The target is an acyl carrier protein from a Clostridiales bacterium.

Target sequence: MDISSKVITALAQRRGSDPSEITPETSFADLALDSLDVAEMVMDLEDAFNVTIDISKVKGTVGDLIKVIEEAKQ

Starting antibody Fv, with heavy (H:) and light (L:) chains each numbered sequentially: VH: EVHLVESGGGLVQPGRSLRLSCAASGFTFSNYGMHWVRQAPGKGLEWVSDIIYNGRYAGYADSVKGRFTVSRDNAKNSLYLQMNSLRGEDTAIYYCAKRRRLSYPEDPSDDEVWGQGTTVTVSS VL: DIQMTQSPILLSASVGDRVTITCRASQSISRNLNWYQQRTNGSPRLLIYAASNLQSGVPSRFSGSGSGTDFTLTINSLQPDDEADYYCQQESPEYPSTFGAGTRLEIK

Here is the predicted structure of the unmutated complex.
């Protein structure tokens, strides 16, 4: 399963929203996520992927987060 | 019922320290982020600090950064605010709040809830 | 930092009225805006999050709208218990959270 699909599914489950509404272009602000919400989501994803994520590199979109995770798994 | 009780306020001299506590009950404390908001006498609300559910990340307002430290003890269902190098402008009622958690469908147990506040007065 | 400007500072209205309170952000905050109510001697109470979503238990006469920089809280059919101070708050992920200075709503 690719990282993009796992991230989008996890985000949808954490928000209780439909995964089809989330794309890499989706901003966290458009999902009503603040900086604390983003930090909590990053913690959940670190556990799920067994990686360390540099939250300072996560910009404002789901795609930014996916890229950070992809780089961390290399 | 969700219940938050702040304590530890009082009268202190400038430059001194004070530790606020917030005791939580009626919900699974370790599932929720928390925040501190203060209100100076006759003034509006000012965000002070927040902390994620597991305590690993915290944010601070510029006015308190370097002087205040938020922490939590999930085993004791407690939130803390360590306030060092206190100034007159830190005089306020300090509220703790359980942050809302986003949910779908919406779940009332994830709603934001506030305590009654504890008063800190910093005066010579 | 993002400055939040509320207007009016003071609003006087009668039971049954429709009132609006506005909030303007100095930069776009998308929909990351909350509305709070604080009655005299009370703690703040979240009414609306993400510009337009009511928290449970909040009466449907409260509604919020807006996106970007301009936001509105509307109270339809004003009730005596609506007498309070109202605050907007931005929670944009890239900036520290800030509140507006508040609007005092008085019931005639």

All structures and binding outcomes here come from computational prediction rather than measurement.

The first candidate carries L:p.Ser30Asp in CDR-L1, and its predicted binding underperforms that of the parent, the best design so far. The replacement trades a neutral hydroxyl for a negative charge. Neither design settles into a reliable pose, so contacts cannot explain the result. The starting design remains the parent.

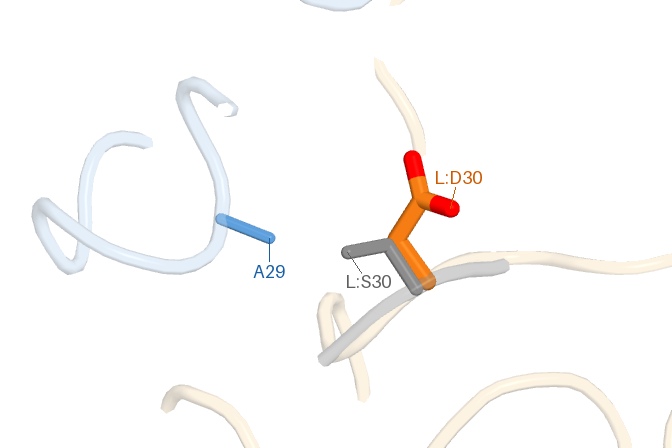
L:p.Ser30Asp near target Ala29, with the old binder laid onto the new pose, the old side chain gray, the new one orange and target residues blue. These views use one predicted model apiece and draw its polar contacts as dashes; only those that persist from model to model count as bonds in the text.

H:p.Tyr57Phe/H:p.Tyr104Asn, applied to CDR-H2 and CDR-H3, yields a binder predicted to be about equivalent to the parent. H:Phe57, lacking tyrosine's hydroxyl, rests against the target's Ala39 and Ile55, a natural setting for a nonpolar ring. H:Asn104 finds no lasting partner. Neither replacement is kept.

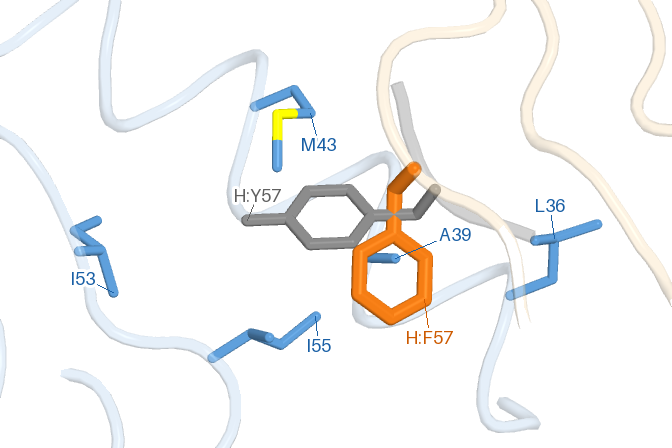
H:p.Tyr57Phe with target Ala39, Met43 and Ile55.

The modelled interaction made by the H:p.Ile52Thr/H:p.Tyr57Asn variant loses strength against the parent. Both CDR-H2 side chains become smaller and more polar, which may remove useful hydrophobic surface. With the pose uncertain before and after, that is only a guess, and the parent stands.

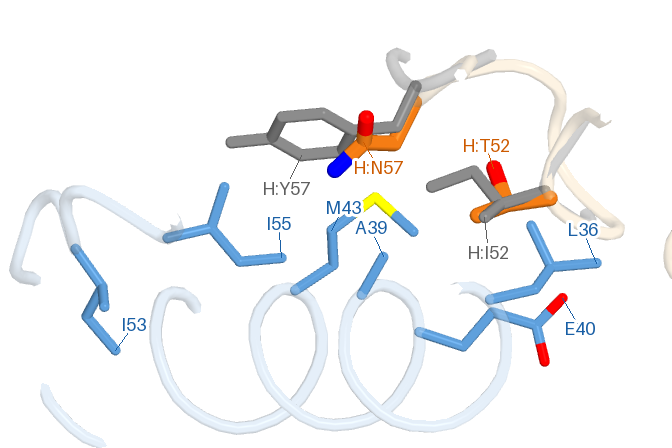
H:p.Ile52Thr/H:p.Tyr57Asn with target Leu36, Ala39, Glu40, Met43 and Ile55.

The H:p.Tyr53Asn/H:p.Ser103Lys variant is expected to show weaker binding than the parent. CDR-H2 loses an aromatic ring while CDR-H3 gains a positive charge. Again there is no dependable pose to interpret, and the two effects cannot be separated. The pair is dropped.

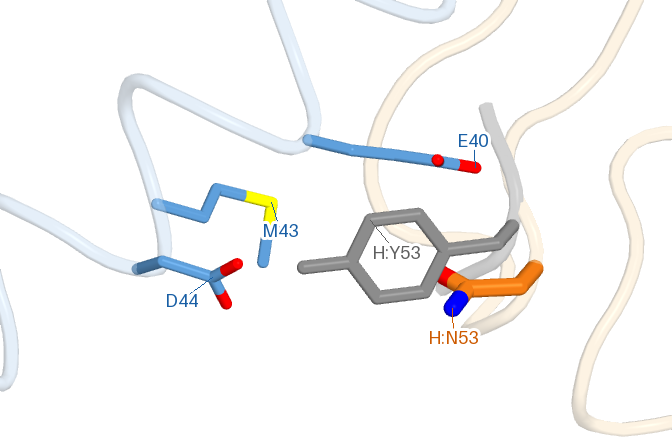
H:p.Tyr53Asn with target Glu40, Met43 and Asp44.

Next, L:p.Glu91Thr in CDR-L3 versus the parent: the variant is predicted to bind far tighter. A credible pose emerges, although L:Thr91 only grazes the target's Leu33 and Asp34. The gain probably comes from removing a negative charge that would face this acidic surface, since the threonine adds so little contact. This candidate becomes the parent.

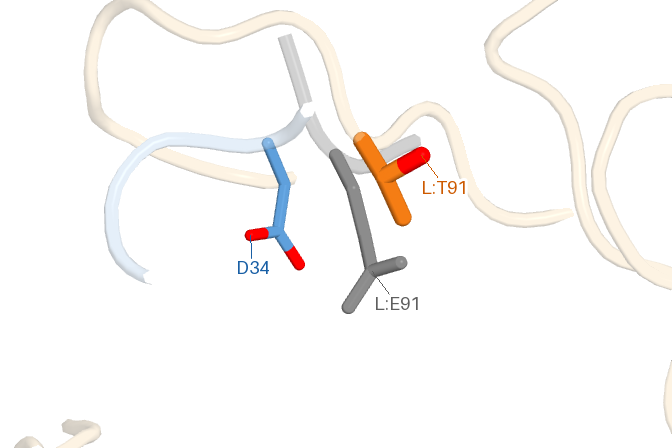
L:p.Glu91Thr with target Asp34.

For H:p.Ile52Lys, predicted binding to the target is much lower. In the parent, H:Ile52 lies against the target's Ala39 and Glu40; with lysine, the pose becomes unreliable. A positive charge might seem a good match for glutamate, but this position appears to need compact nonpolar packing. Isoleucine stays.

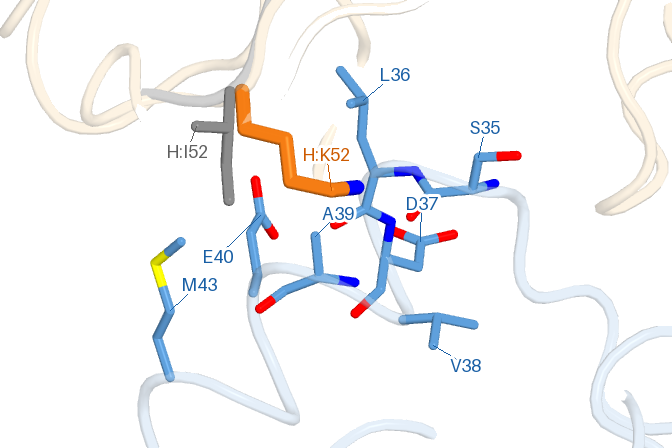
H:p.Ile52Lys, laid onto the parent's pose, with target Leu36, Ala39, Glu40 and Met43.

The H:p.Asp50Phe/H:p.Arg99His variant's computed binding outperforms the parent's. In CDR-H2, H:Asp50 touches only the target's Leu36, whereas H:Phe50 covers Ser35, Leu36 and Ala39. In CDR-H3, H:Arg99 gives up salt bridges to the target's Asp34, Asp37 and Glu40; H:His99 keeps the Leu36 contact and both packs against and hydrogen-bonds to Asp37.

Elsewhere, H:His35 meets target Leu36, the H:Tyr53 backbone hydrogen-bonds to target Glu40, and H:Arg56 forms a salt bridge with target Asp47. Better burial of the leucine and these new contacts plausibly outweigh the lost charge pairs. Both replacements are carried forward.

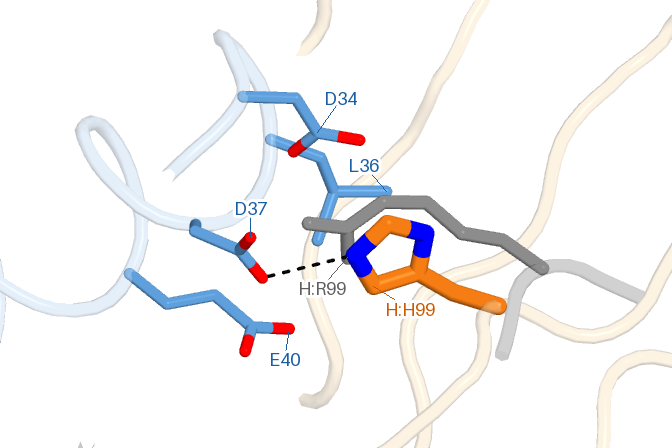
H:p.Arg99His with target Asp34, Leu36, Asp37 and Glu40.

H:p.Ile52Tyr/L:p.Glu94Leu, applied to this parent, yields a much looser binder in the prediction. H:Ile52 is by now nestled among the target's Leu36, Ala39, Glu40 and Met43, while L:Glu94 in CDR-L3 merely brushes Ser35 and Lys59. The variant has no trustworthy pose. Tyrosine may be too bulky for isoleucine's place, though the leucine could also contribute. Neither is kept.

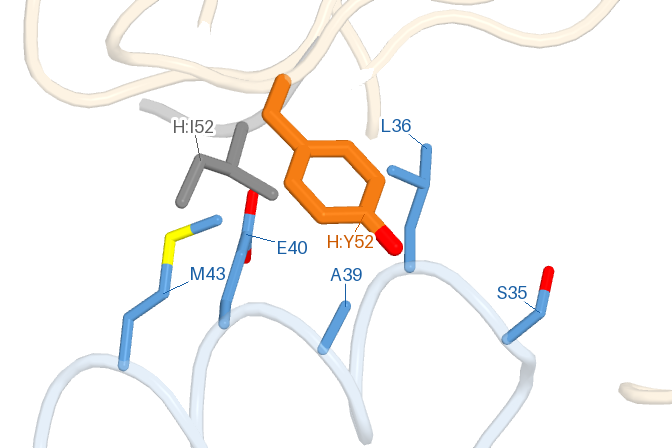
H:p.Ile52Tyr with target Leu36, Ala39, Glu40 and Met43.

The modelled interaction made by the L:p.Ser92His variant gains strength over the parent. In CDR-L3, L:Ser92 only skims the target's Leu33, Asp34 and Ser35, whereas the larger histidine ring settles against Ala29. Its neighbor L:Pro93 picks up target Leu33, although H:His99 stops packing against target Asp37. The fuller fit of the light-chain loop likely accounts for the gain, and this becomes the parent.

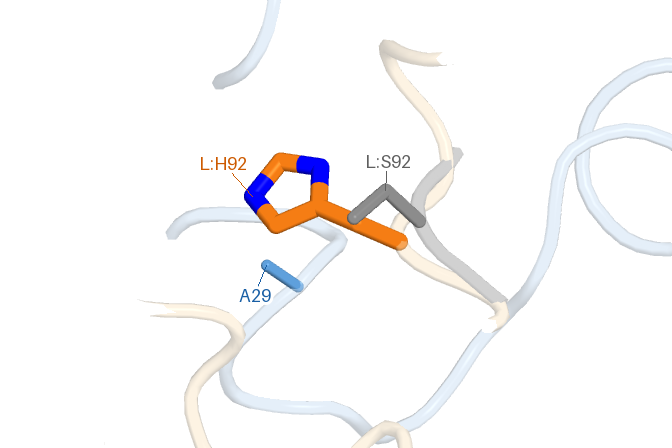
L:p.Ser92His with target Ala29.

The H:p.Arg56Lys variant is expected to bind on par with the parent. In CDR-H2, H:Arg56 lies along the target's Met43 and forms salt bridges with Glu46 and Asp47; lysine retains only a light touch on Met43. Losing the bridges costs little, perhaps because they are solvent-exposed or because the positive charge remains. Arginine stays.

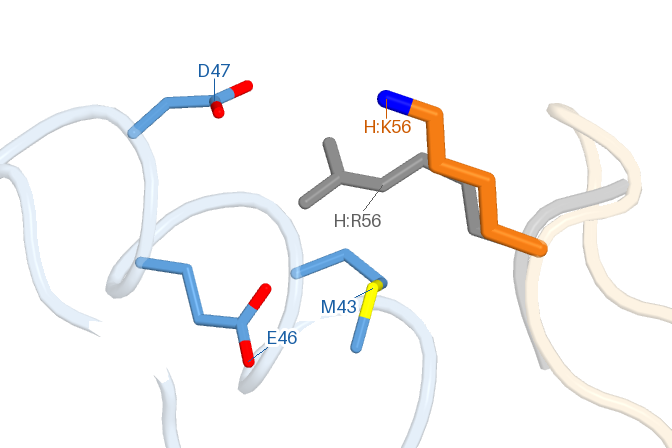
H:p.Arg56Lys with target Met43, Glu46 and Asp47.

Now H:p.Asp110Ser/L:p.Glu94Phe versus the parent: the variant is predicted to bind tighter. L:Glu94 rests on the target's Gly60, whereas L:Phe94 reaches Phe28, Val58 and Lys59, a largely nonpolar patch suited to an aromatic ring. H:110, in CDR-H3, has no persistent target contact as either residue.

H:His99 regains its packing with target Asp37 and L:Ser30 hydrogen-bonds to the backbone of target Ala29, while L:Pro93 loses its contact with target Leu33 and its backbone hydrogen bond to Ser35. The phenylalanine is the more visible explanation, but shedding negative charge at either position could help. Both replacements pass into the parent.

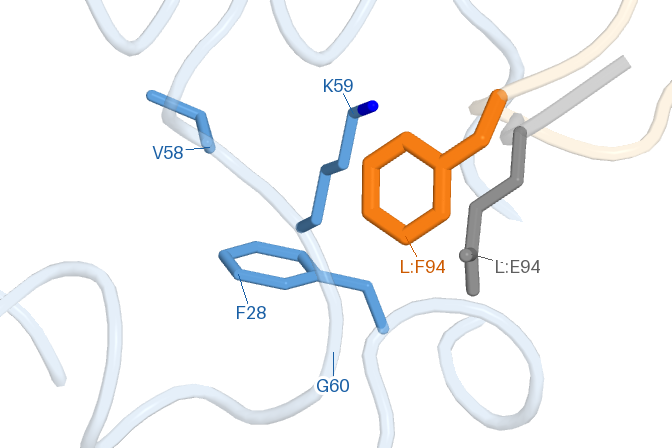
L:p.Glu94Phe with target Phe28, Val58, Lys59 and Gly60.

For H:p.His99Leu/L:p.Pro93Trp, computed binding is far lower. The parent's H:His99 contacts the target's Leu36 and hydrogen-bonds to Asp37, and L:Pro93 fits against Phe28, Ala29 and Asp34. The variant has no convincing pose. Leucine cannot supply that hydrogen bond, and tryptophan may crowd the site or reshape the loop; either could be responsible. The parent is unchanged.

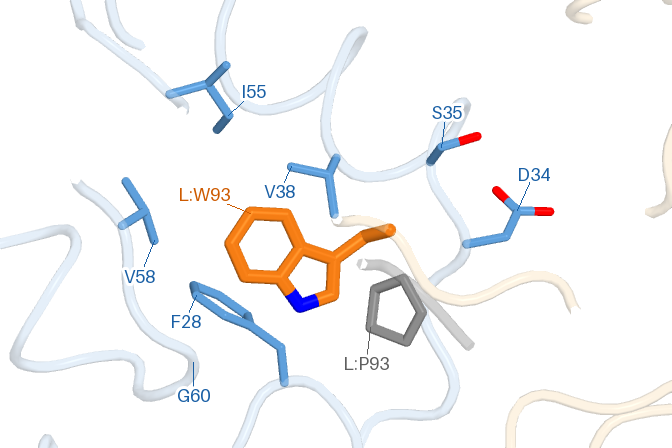
L:p.Pro93Trp with target Phe28, Asp34, Ser35 and Val38.

The H:p.Phe50Asp variant's predicted binding underperforms the parent's. Restoring aspartate shrinks the contact from the target's Ser35, Leu36 and Ala39 to Leu36 alone, and H:His99 shifts its packing and hydrogen bond from target Asp37 to Asp34. This lone reversal shows that phenylalanine contributes in its own right, probably by covering nonpolar surface without adding negative charge. It stays.

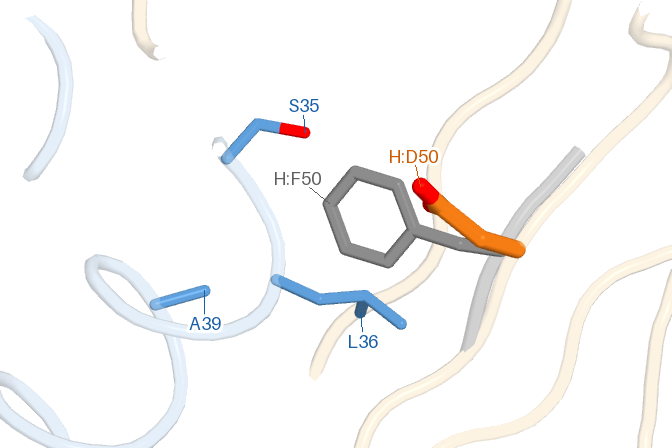
H:p.Phe50Asp with target Ser35, Leu36 and Ala39.

H:p.Phe50Asp/L:p.Phe94Asn, applied to the same parent, yields a binder predicted to be looser. H:Asp50 again touches only target Leu36, which H:Ile52 now also meets, and H:His99 again moves to target Asp34. L:Asn94 loses the target's Phe28 and only brushes Val58, Lys59 and Gly60, while L:Ser30 loses its hydrogen bond to target Ala29. Since the aspartate is unfavorable alone, the asparagine's share is unclear. Both phenylalanines remain.

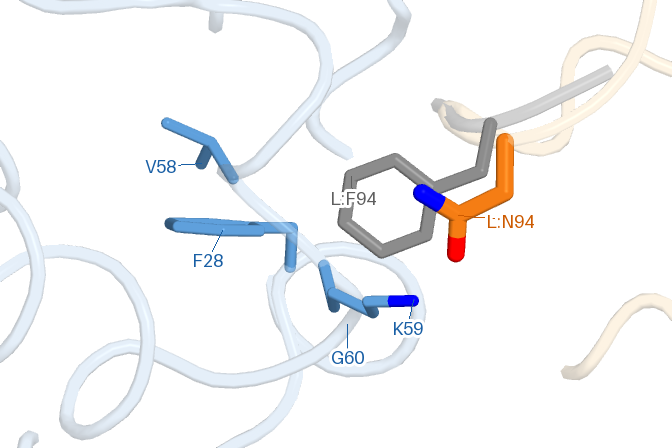
L:p.Phe94Asn with target Phe28, Val58, Lys59 and Gly60.

The modelled interaction made by the L:p.Pro93Gly variant loses a great deal of strength against the parent. Proline's packing against the target's Phe28, Ala29 and Asp34 gives way to a backbone-to-backbone hydrogen bond with Leu33. The rigid ring probably both fills space and holds CDR-L3 in shape, and flexible glycine does neither. Proline is retained.

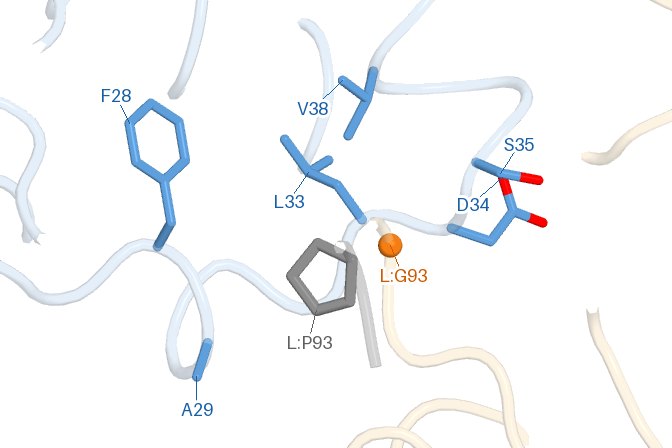
L:p.Pro93Gly with target Phe28, Ala29, Leu33 and Asp34.

The L:p.Ser30Asp variant, made this time from the current parent, is expected to bind more weakly. L:Ser30 sits against the target's Ala29 and hydrogen-bonds to its backbone and to Asp30. Aspartate keeps the packing but loses both bonds and brings its charge close to target Asp30. Repulsion is a likely cause, consistent with this replacement's earlier result. Serine stays.

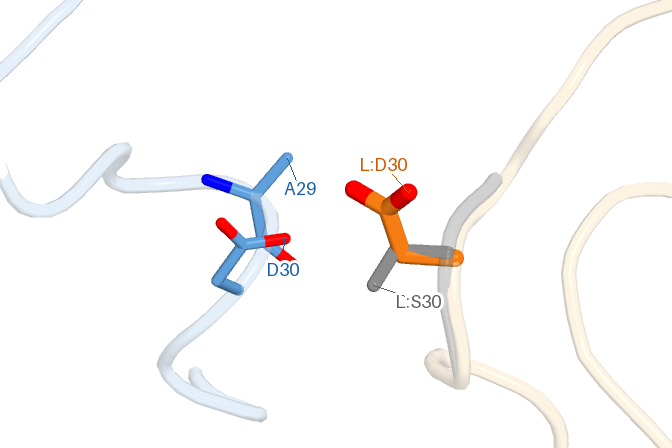
L:p.Ser30Asp with target Ala29 and Asp30.

The best design overall combines H:p.Asp50Phe/H:p.Arg99His/H:p.Asp110Ser with L:p.Glu91Thr/L:p.Ser92His/L:p.Glu94Phe. It has a confidently modelled interface and is predicted to bind far better than the starting design.

Its sequence: VH: EVHLVESGGGLVQPGRSLRLSCAASGFTFSNYGMHWVRQAPGKGLEWVSFIIYNGRYAGYADSVKGRFTVSRDNAKNSLYLQMNSLRGEDTAIYYCAKHRRLSYPEDPSSDEVWGQGTTVTVSS VL: DIQMTQSPILLSASVGDRVTITCRASQSISRNLNWYQQRTNGSPRLLIYAASNLQSGVPSRFSGSGSGTDFTLTINSLQPDDEADYYCQQTHPFYPSTFGAGTRLEIK

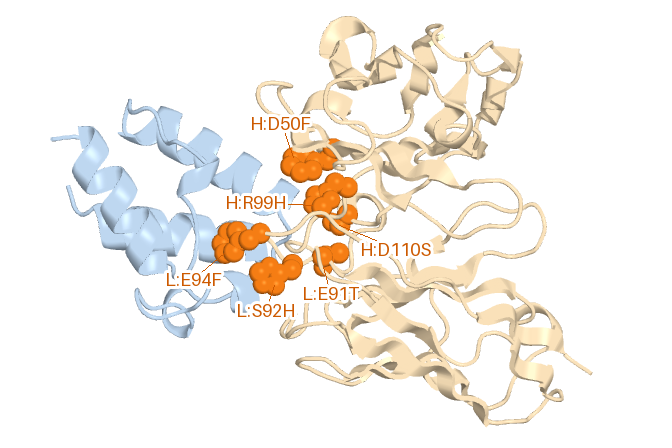
The whole final complex, with the target pale blue, the binder pale orange and side chains that differ from the start as orange spheres.

The predictions favor a binder that covers the nonpolar patches on this acidic target. Around the target's Leu36, Ala39 and Met43, that means an aromatic ring at H:50 and a compact hydrophobic side chain at H:52, supported by H:His35 and H:Tyr57. Around the target's Phe28, Ala29 and Val58, it means histidine at L:92, proline at L:93 and probably an aromatic ring at L:94.

In the best model, neutral hydrogen-bond donors meet much of the acidic surface: H:His99 pairs with target Asp37, H:Tyr53 with Glu40 and Asp44, and L:Ser30 with Asp30. Salt bridges appear less decisive, with arginine and lysine performing similarly at H:56.

The predictions argue against acidic side chains at L:30, L:91 and H:50, lysine at H:52 and glycine at L:93. Bulky rings at H:52 and L:93 also look risky, though each appears only alongside another replacement.